# Mutating a minibinder against a HigA antitoxin

The target is a HigA family addiction module antitoxin from Pseudomonadota.

Target sequence: MVKTFLPSGLGFGAGALDPRFFSFSLRAPIAPGRFLESRFLHPLGLSQDRLARELGISRRRVNELIRGKRAITPDTAIRLGLFFGTGPVLWLTLQQAWDIHQEWRNFRRRSKAHG

Starting binder sequence: SPPPITPDELKNFKKVLSIGFEIAEFYLRTGLLTKKEVRELIRKKGREYGLLPKYVNSIVDVVMEYIKEEE

Backbone model:
């Protein structure tokens, strides 16, 4: 019983570099901005300018989202969800998967450098 | 470049997309459908709403990506 509380909650005997423990976060997820562009803007013929007007945000903010220079925040997720009818969860899920993947890559890089 | 979706088309796109998410949630919650059946149900709804195939394909891609991330 006591052993199950030692760092076993996240790394049950697995090495820090074991990708199977983090398999759902190790897949190369699509960047949320690329998803927005490739699945919505391009097929629907929506410009970044039009999307910005529909969302009530600046074109610069839309461009940064598309280019991956700005994360999808809960505010942005709500705006996208209302406009496209998806709800916000799709967008937050995509962003979370992307963030975990990027952080896992950074984490592995730091672990190798210390090894 | 493809012509922009019209306001009427966008209205129907949103309706079919919403139905697509209902189908996806049923798939995820119950396991009673295959991914092939999810796609076919969405395509059927797209035809019922008169959506062009390109819009239906976009809906399928979005819904299947959602399923992938939630599995």

Every structure and binding outcome here is a computed prediction, with no measurement behind it.

## Step 1: glutamate 69 to leucine

Q: The binder's Glu69, in helix 3, only grazes target Pro29, Thr93, Leu94 and Ala97. Mutating it to leucine would impair recognition. True?

A: Not true; predicted recognition improves greatly, and this becomes the running best. Leu69 settles against target Thr93 and Leu94. This largely nonpolar patch probably suits a hydrocarbon side chain better than a charge that prefers water.

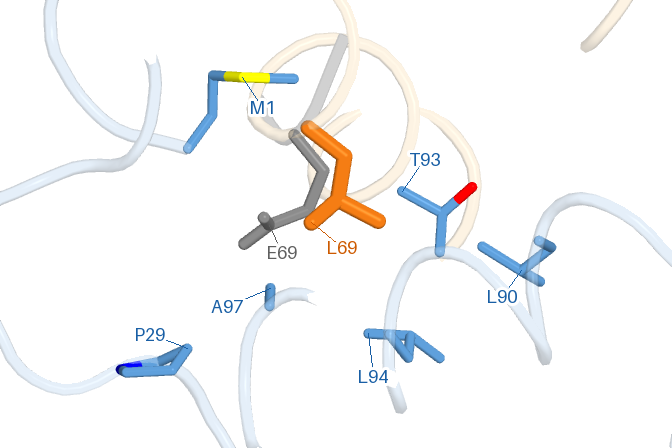
Glutamate 69 (old side chain, gray) to leucine (new, orange), with target residues including Thr93, Leu94 and Ala97 in blue. Each close-up shows one of several predicted models, with close polar atoms joined by dashes; a bond that most other predictions lack is treated as absent in the text.

## Step 2: proline 2 to glutamine

Q: Pro2, in the binder's opening loop, has no lasting contact with the target. Does a glutamine variant bind less or more avidly than the running best?

A: About equally avidly, by prediction, so proline stays. Glutamine finds no stable partner either, which likely explains the tie.

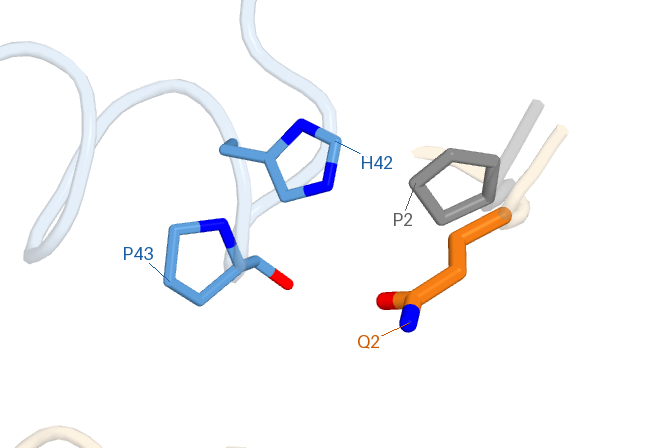
Proline 2 to glutamine, shown with target His42 and Pro43.

## Step 3: phenylalanine 13 to glutamate

Q: The binder's Phe13, in helix 1, rests against target Phe40 and Leu44. Does glutamate here enhance binding?

A: No, it sharply reduces predicted binding, and phenylalanine stays. The binder can no longer be placed reliably on the target. Presumably, replacing an aromatic ring with a charge beside two oily side chains removes a central hydrophobic anchor.

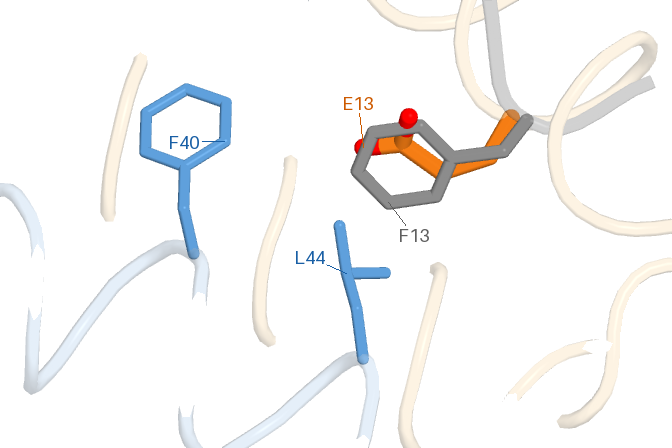
Phenylalanine 13 to glutamate, shown with target Phe40 and Leu44.

## Step 4: phenylalanine 13 to tryptophan, glutamate 65 to tyrosine, glutamate 70 to alanine

Q: Binder Phe13 meets target Phe40 and Leu44. In helix 3, Glu65 leans on target Phe35 and Glu70 brushes Thr93. Do tryptophan, tyrosine and alanine, respectively, reduce the binder's hold?

A: No, the modelled hold is essentially unaffected, and none is kept. Trp13 retains both partners and adds target Phe84. Tyr65 lies against target Ile30, Phe35 and Leu94 and hydrogen-bonds to the Ile30 backbone. However, Ala70 makes no persistent contact, and binder Ser58 loses its hydrogen bond to the target's Arg39 backbone. Gains and losses may cancel, though the mutations cannot be judged separately.

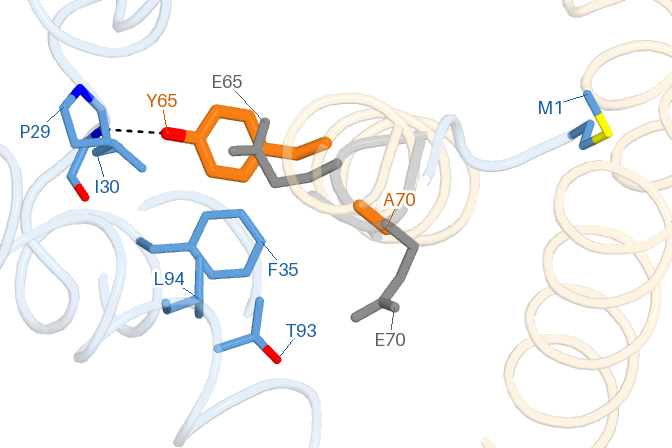
Glutamate 65 to tyrosine and glutamate 70 to alanine, with target Ile30, Phe35, Thr93 and Leu94.

## Step 5: phenylalanine 21 to histidine

Q: The binder's Phe21, in helix 1, sits against target Thr86. With histidine there, is binding tightened or loosened?

A: Seemingly neither, in the prediction, and the running best stands. His21 has no consistent target contact, suggesting that the original ring's contact contributes little.

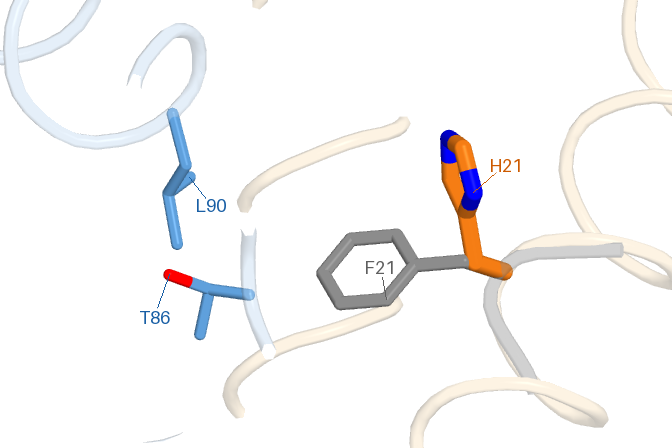
Phenylalanine 21 to histidine, shown with target Thr86 and Leu90.

## Step 6: glutamate 70 to glutamine

Q: Glu70, near the binder's end, lightly touches target Thr93. Suppose glutamine takes its place. Would that be an upgrade for binding?

A: No, the prediction is more of a wash, so glutamate remains. Gln70 touches Thr93 just as lightly, and the negative charge appears dispensable here.

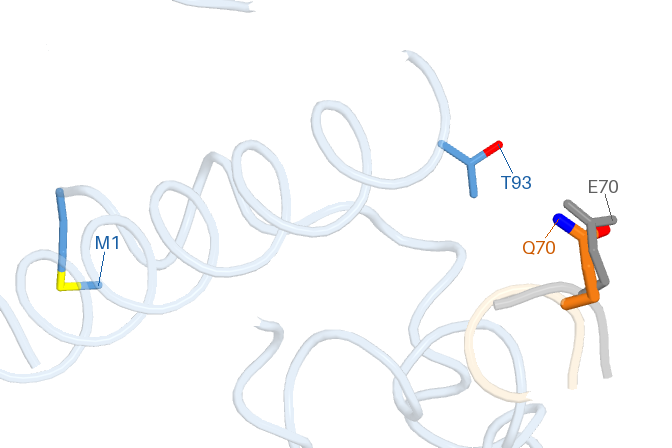
Glutamate 70 to glutamine, shown with target Met1 and Thr93.

## Step 7: lysine 14 to glutamate

Q: The binder's Lys14, in helix 1, hydrogen-bonds to the backbone of target Phe83 and lies along Phe84. Glutamate here would impair recognition. True?

A: True, predicted recognition is severely impaired, and lysine is retained. Glu14 contacts target Phe84 and Gly85, but the bond to Phe83 disappears, as does the one from binder Ser58 to target Arg39. A likely reason is that lysine can donate a hydrogen bond to a backbone carbonyl, whereas glutamate presents oxygens that repel it.

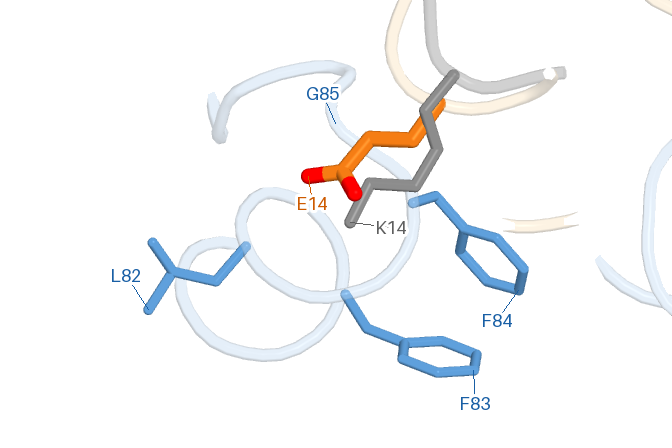
Lysine 14 to glutamate, shown with target Phe83, Phe84 and Gly85.

## Step 8: lysine 54 to arginine

Q: The binder's Lys54, in helix 3, just reaches target Pro43. Does the arginine variant bind less or more avidly than the running best?

A: More avidly, as computed, and it becomes the running best. Arg54 hydrogen-bonds to the Pro43 backbone, and binder Asp61 gains contact with target Arg39. Arginine's longer reach and multiple donor groups may make that backbone easier to engage.

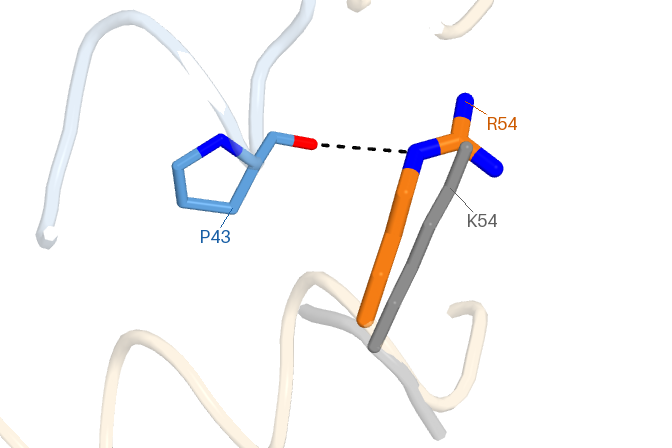
Lysine 54 to arginine, shown with target Pro43.

## Step 9: proline 2 to serine, proline 4 to threonine, tyrosine 55 to phenylalanine

Q: In the binder's loop, Pro2 now skims target His42, Pro43 and Gly45, while Pro4 skims target Leu44, Gly45 and Arg50. Tyr55, in helix 3, presses on target Leu44. Do serine, threonine and phenylalanine, respectively, enhance binding?

A: No, predicted binding is about unaltered, and the set is dropped. Ser2 grazes His42 and Gly45, Thr4 meets Gly45 and hydrogen-bonds to its backbone, and Phe55 still covers Leu44. A hydrogen bond from a loop may gain little over the bonds to water it replaces.

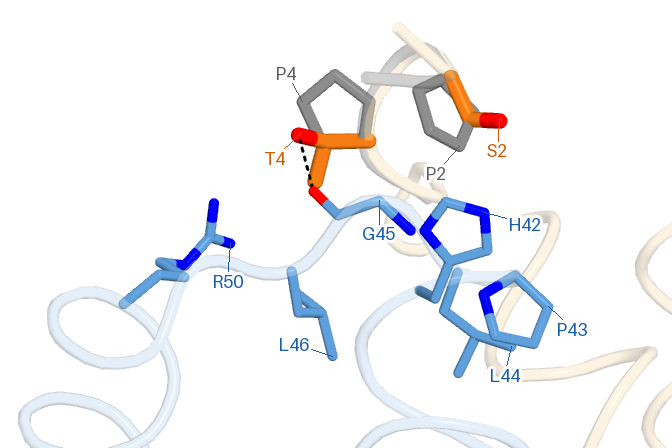
Proline 4 to threonine and proline 2 to serine, with target His42, Pro43, Leu44 and Gly45.

## Step 10: leucine 69 to phenylalanine

Q: Binder Leu69 nestles against target Thr93 and Leu94. Does phenylalanine reduce how well the binder holds on?

A: Yes, the expected hold is reduced, so leucine stays. Phe69 contacts target Leu94 and Ala97, giving up Thr93. Since leucine beats both glutamate and phenylalanine, the patch seems to select for shape as well as oiliness, and a broad, rigid ring may fit less well.

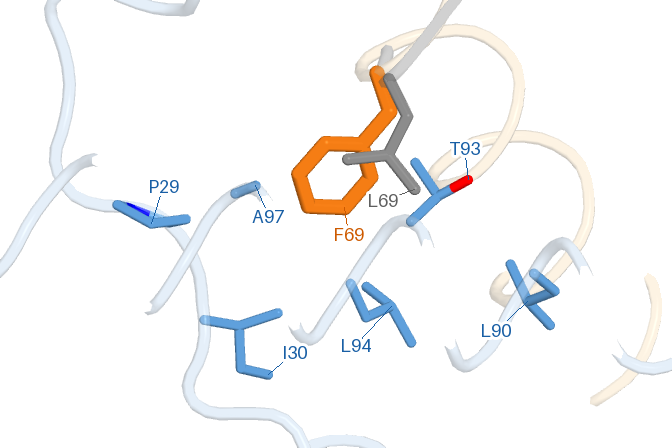
Leucine 69 to phenylalanine, shown with target Thr93, Leu94 and Ala97.

## Step 11: proline 4 to asparagine, isoleucine 5 to glutamate, glutamate 65 to phenylalanine

Q: Binder Pro4 brushes target Leu44, Gly45 and Arg50. Its loop neighbor Ile5 rests on Leu44, their backbones sharing a hydrogen bond, and binder Glu65 meets target Phe35. With asparagine, glutamate and phenylalanine, respectively, is binding tightened or loosened?

A: Greatly loosened, by the look of the prediction, and all three are discarded. No trustworthy bound arrangement emerges, so new contacts cannot be read. Putting a charge beside Leu44 in place of Ile5 is a plausible cause, but no variant tests it alone.

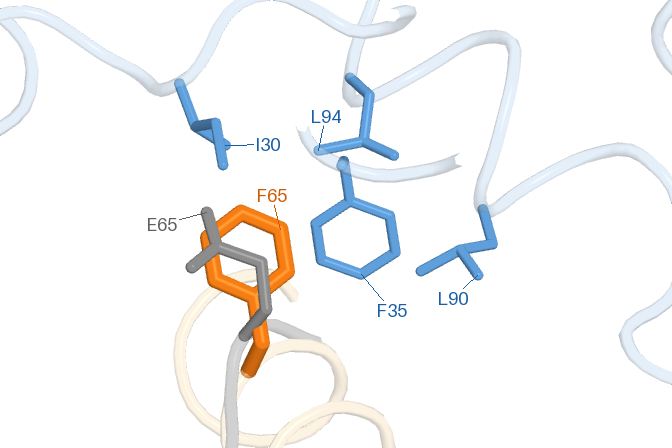
Glutamate 65 to phenylalanine, shown with target Ile30, Phe35, Leu90 and Leu94.

## Step 12: lysine 14 to arginine, leucine 17 to alanine, phenylalanine 21 to methionine

Q: Binder Lys14 bonds to the target's Phe83 backbone and touches Phe84 and Gly85. Further along helix 1, Leu17 and Phe21 both lean on target Thr86. Would swapping in arginine, alanine and methionine, respectively, be an upgrade?

A: Yes, a predicted upgrade, and all three enter the running best. Arg14 keeps lysine's contacts and also lies against Phe83. Ala17 only skims target Phe84 through Thr86, while Met21 rests on Thr86.

Elsewhere, binder Ser18 gains a hydrogen bond with target Gly85, backbone to backbone. Binder Val62 and Tyr66 reach target Leu90 and Val89, respectively, although Asp61 lets go of target Arg39. Less bulk at 17 and 21 may let the helix settle closer, but the credit belongs to the set.

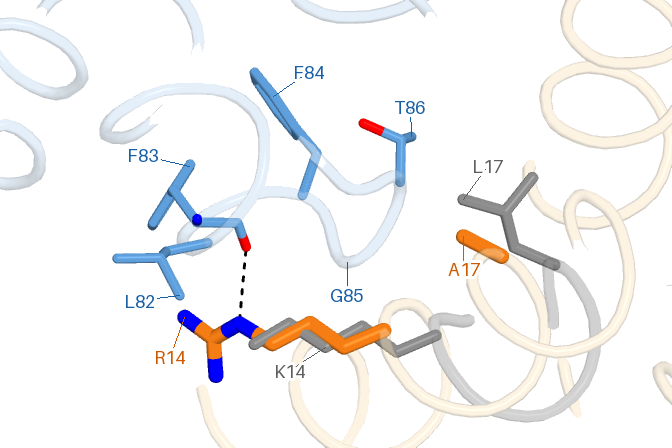
Lysine 14 to arginine and leucine 17 to alanine, with target Leu82 through Thr86.

## Step 13: arginine 14 to leucine

Q: Binder Arg14 stretches across target Phe83, Phe84 and Gly85, hydrogen-bonding to the Phe83 backbone. Leucine here would impair recognition. True?

A: True, modelled recognition is impaired, and arginine stays. Leu14 retains only the Gly85 contact. Like glutamate earlier, its side chain cannot donate the hydrogen bond, which suggests that this position needs a long, positively charged donor.

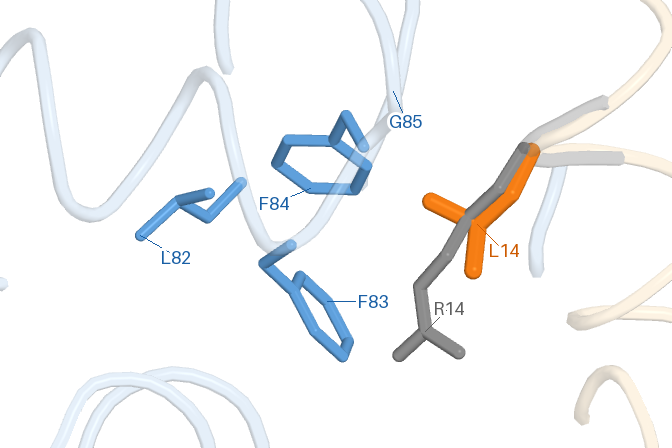
Arginine 14 to leucine, shown with target Phe83, Phe84 and Gly85.

## Step 14: glutamate 65 to leucine

Q: Binder Glu65 lies against target Phe35. Does the leucine variant bind less or more avidly than the running best?

A: About equally avidly in the model, so glutamate remains. Leu65 touches the same ring and gains no partner. Glutamate's carbon stem may already supply the useful contact, unlike at position 69, where leucine turns glancing contacts into firm ones.

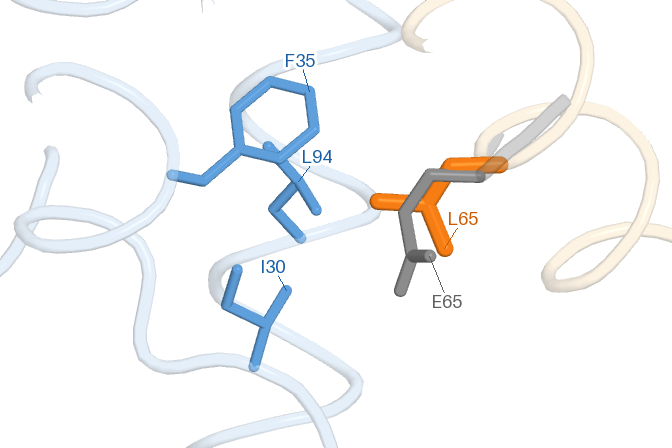
Glutamate 65 to leucine, shown with target Ile30, Phe35 and Leu94.

## Step 15: proline 3 to asparagine

Q: Pro3, in the binder's loop, makes only faint contact with target Leu44 and Gly45. Does asparagine enhance binding?

A: No, computed binding is much the same, and proline stays. Asn3 has the same faint contacts, so this side chain probably matters little to the interface.

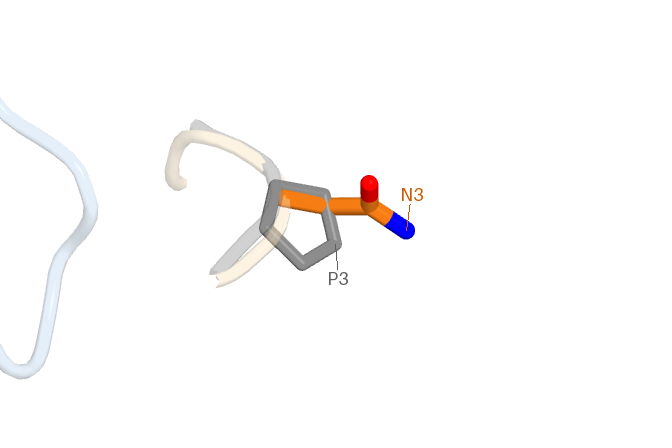
Proline 3 to asparagine, with no target residue near enough to be drawn.

## Step 16: valine 62 to isoleucine

Q: The binder's Val62, in helix 3, sits among target Phe35, Arg39, Phe40 and Leu90. Does isoleucine weaken the hold?

A: No, the predicted hold is practically unaffected, and valine is retained. Ile62 meets the same partners. The site apparently accommodates an extra carbon without rewarding it.

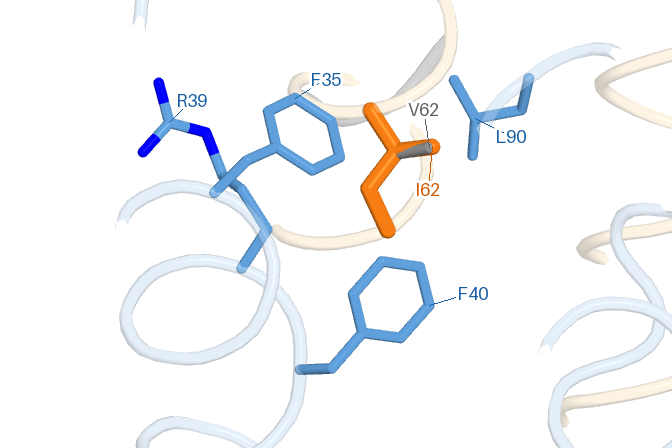
Valine 62 to isoleucine, shown with target Phe35, Arg39, Phe40 and Leu90.

## Step 17: serine 58 to alanine

Q: The binder's Ser58, in helix 3, hydrogen-bonds to the target's Arg39 backbone and touches Pro43. With alanine, is binding tightened or loosened?

A: Seemingly neither, as modelled, so serine stays. Ala58 still touches Pro43 but lacks the hydroxyl for the bond, and binder Val62 loses contact with Arg39. The bond appears to be worth little, so its loss alone is unlikely to explain the large drop in step 7.

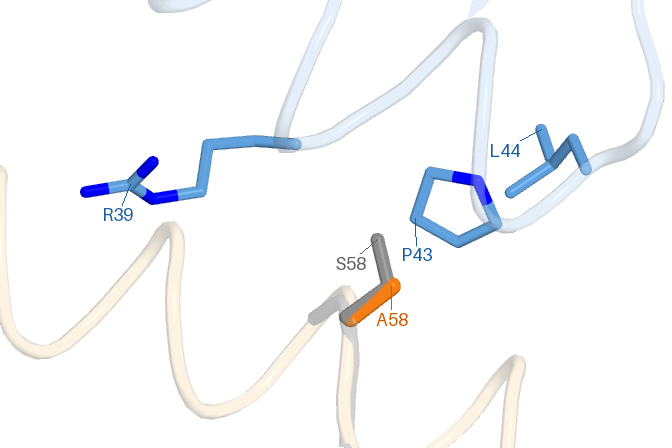
Serine 58 to alanine, shown with target Arg39, Pro43 and Leu44.

## Step 18: arginine 54 to isoleucine

Q: Binder Arg54 donates a hydrogen bond to the backbone of target Pro43. Suppose isoleucine replaces it. Would that be an upgrade?

A: No, a predicted wash, and arginine remains. Ile54 rests against Pro43 instead of bonding to it. Nonpolar contact may compensate for the lost bond: both arginine and isoleucine engage a residue that lysine hardly reaches.

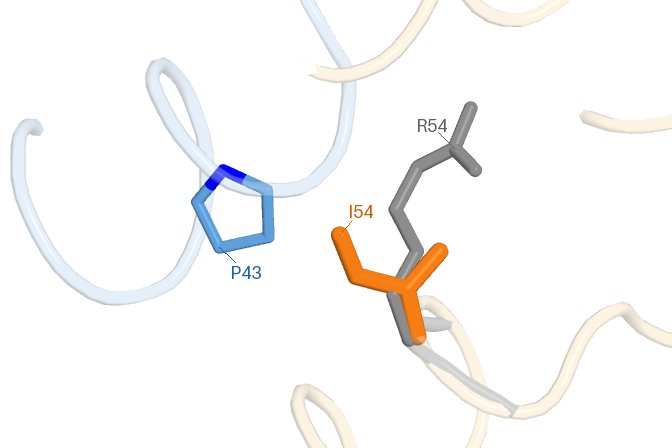
Arginine 54 to isoleucine, shown with target Pro43.

## The overall best and what the target wants

The best design comes from step 12 and is predicted to bind far better than the start. It combines lysine 14 to arginine, leucine 17 to alanine, phenylalanine 21 to methionine, lysine 54 to arginine and glutamate 69 to leucine.

Final binder sequence: SPPPITPDELKNFRKVASIGMEIAEFYLRTGLLTKKEVRELIRKKGREYGLLPRYVNSIVDVVMEYIKLEE

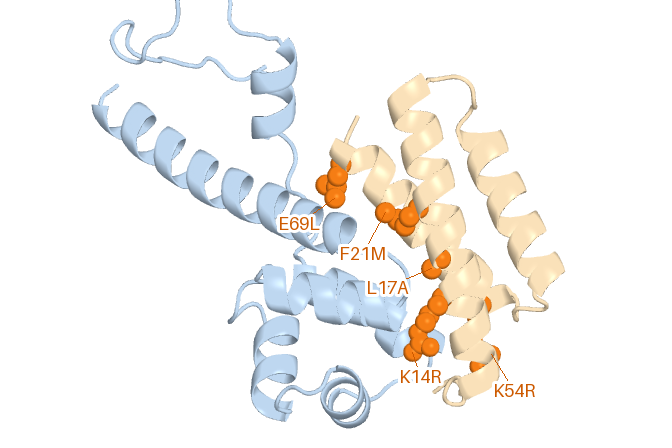
The whole final complex, with the target pale blue, the binder pale orange and side chains that differ from the start as orange spheres.

The predictions favor a binder that covers the target's nonpolar surface with well-fitted side chains. That means an aromatic ring at binder position 13 against target Phe40 and Leu44, leucine at 69 against target Thr93 and Leu94, and valine or isoleucine at 62 beside target Phe35 and Phe40. Binder Ile5 and Tyr55 also cover target Leu44, though neither is tested alone.

They also favor engaging the target's backbone, with a long, positive donor at binder position 14 for target Phe83. Arginine there does best in company with alanine at 17 and methionine at 21. At 54, arginine's hydrogen bond and isoleucine's nonpolar contact with target Pro43 serve about equally. Binder positions 2, 3, 21, 58, 65 and 70 tolerate the single mutations tried.

The choices to avoid, by these predictions, are a negative charge at 13 or 14, leucine at 14, glutamate or a bulky ring at 69, and the combination of asparagine at 4, glutamate at 5 and phenylalanine at 65.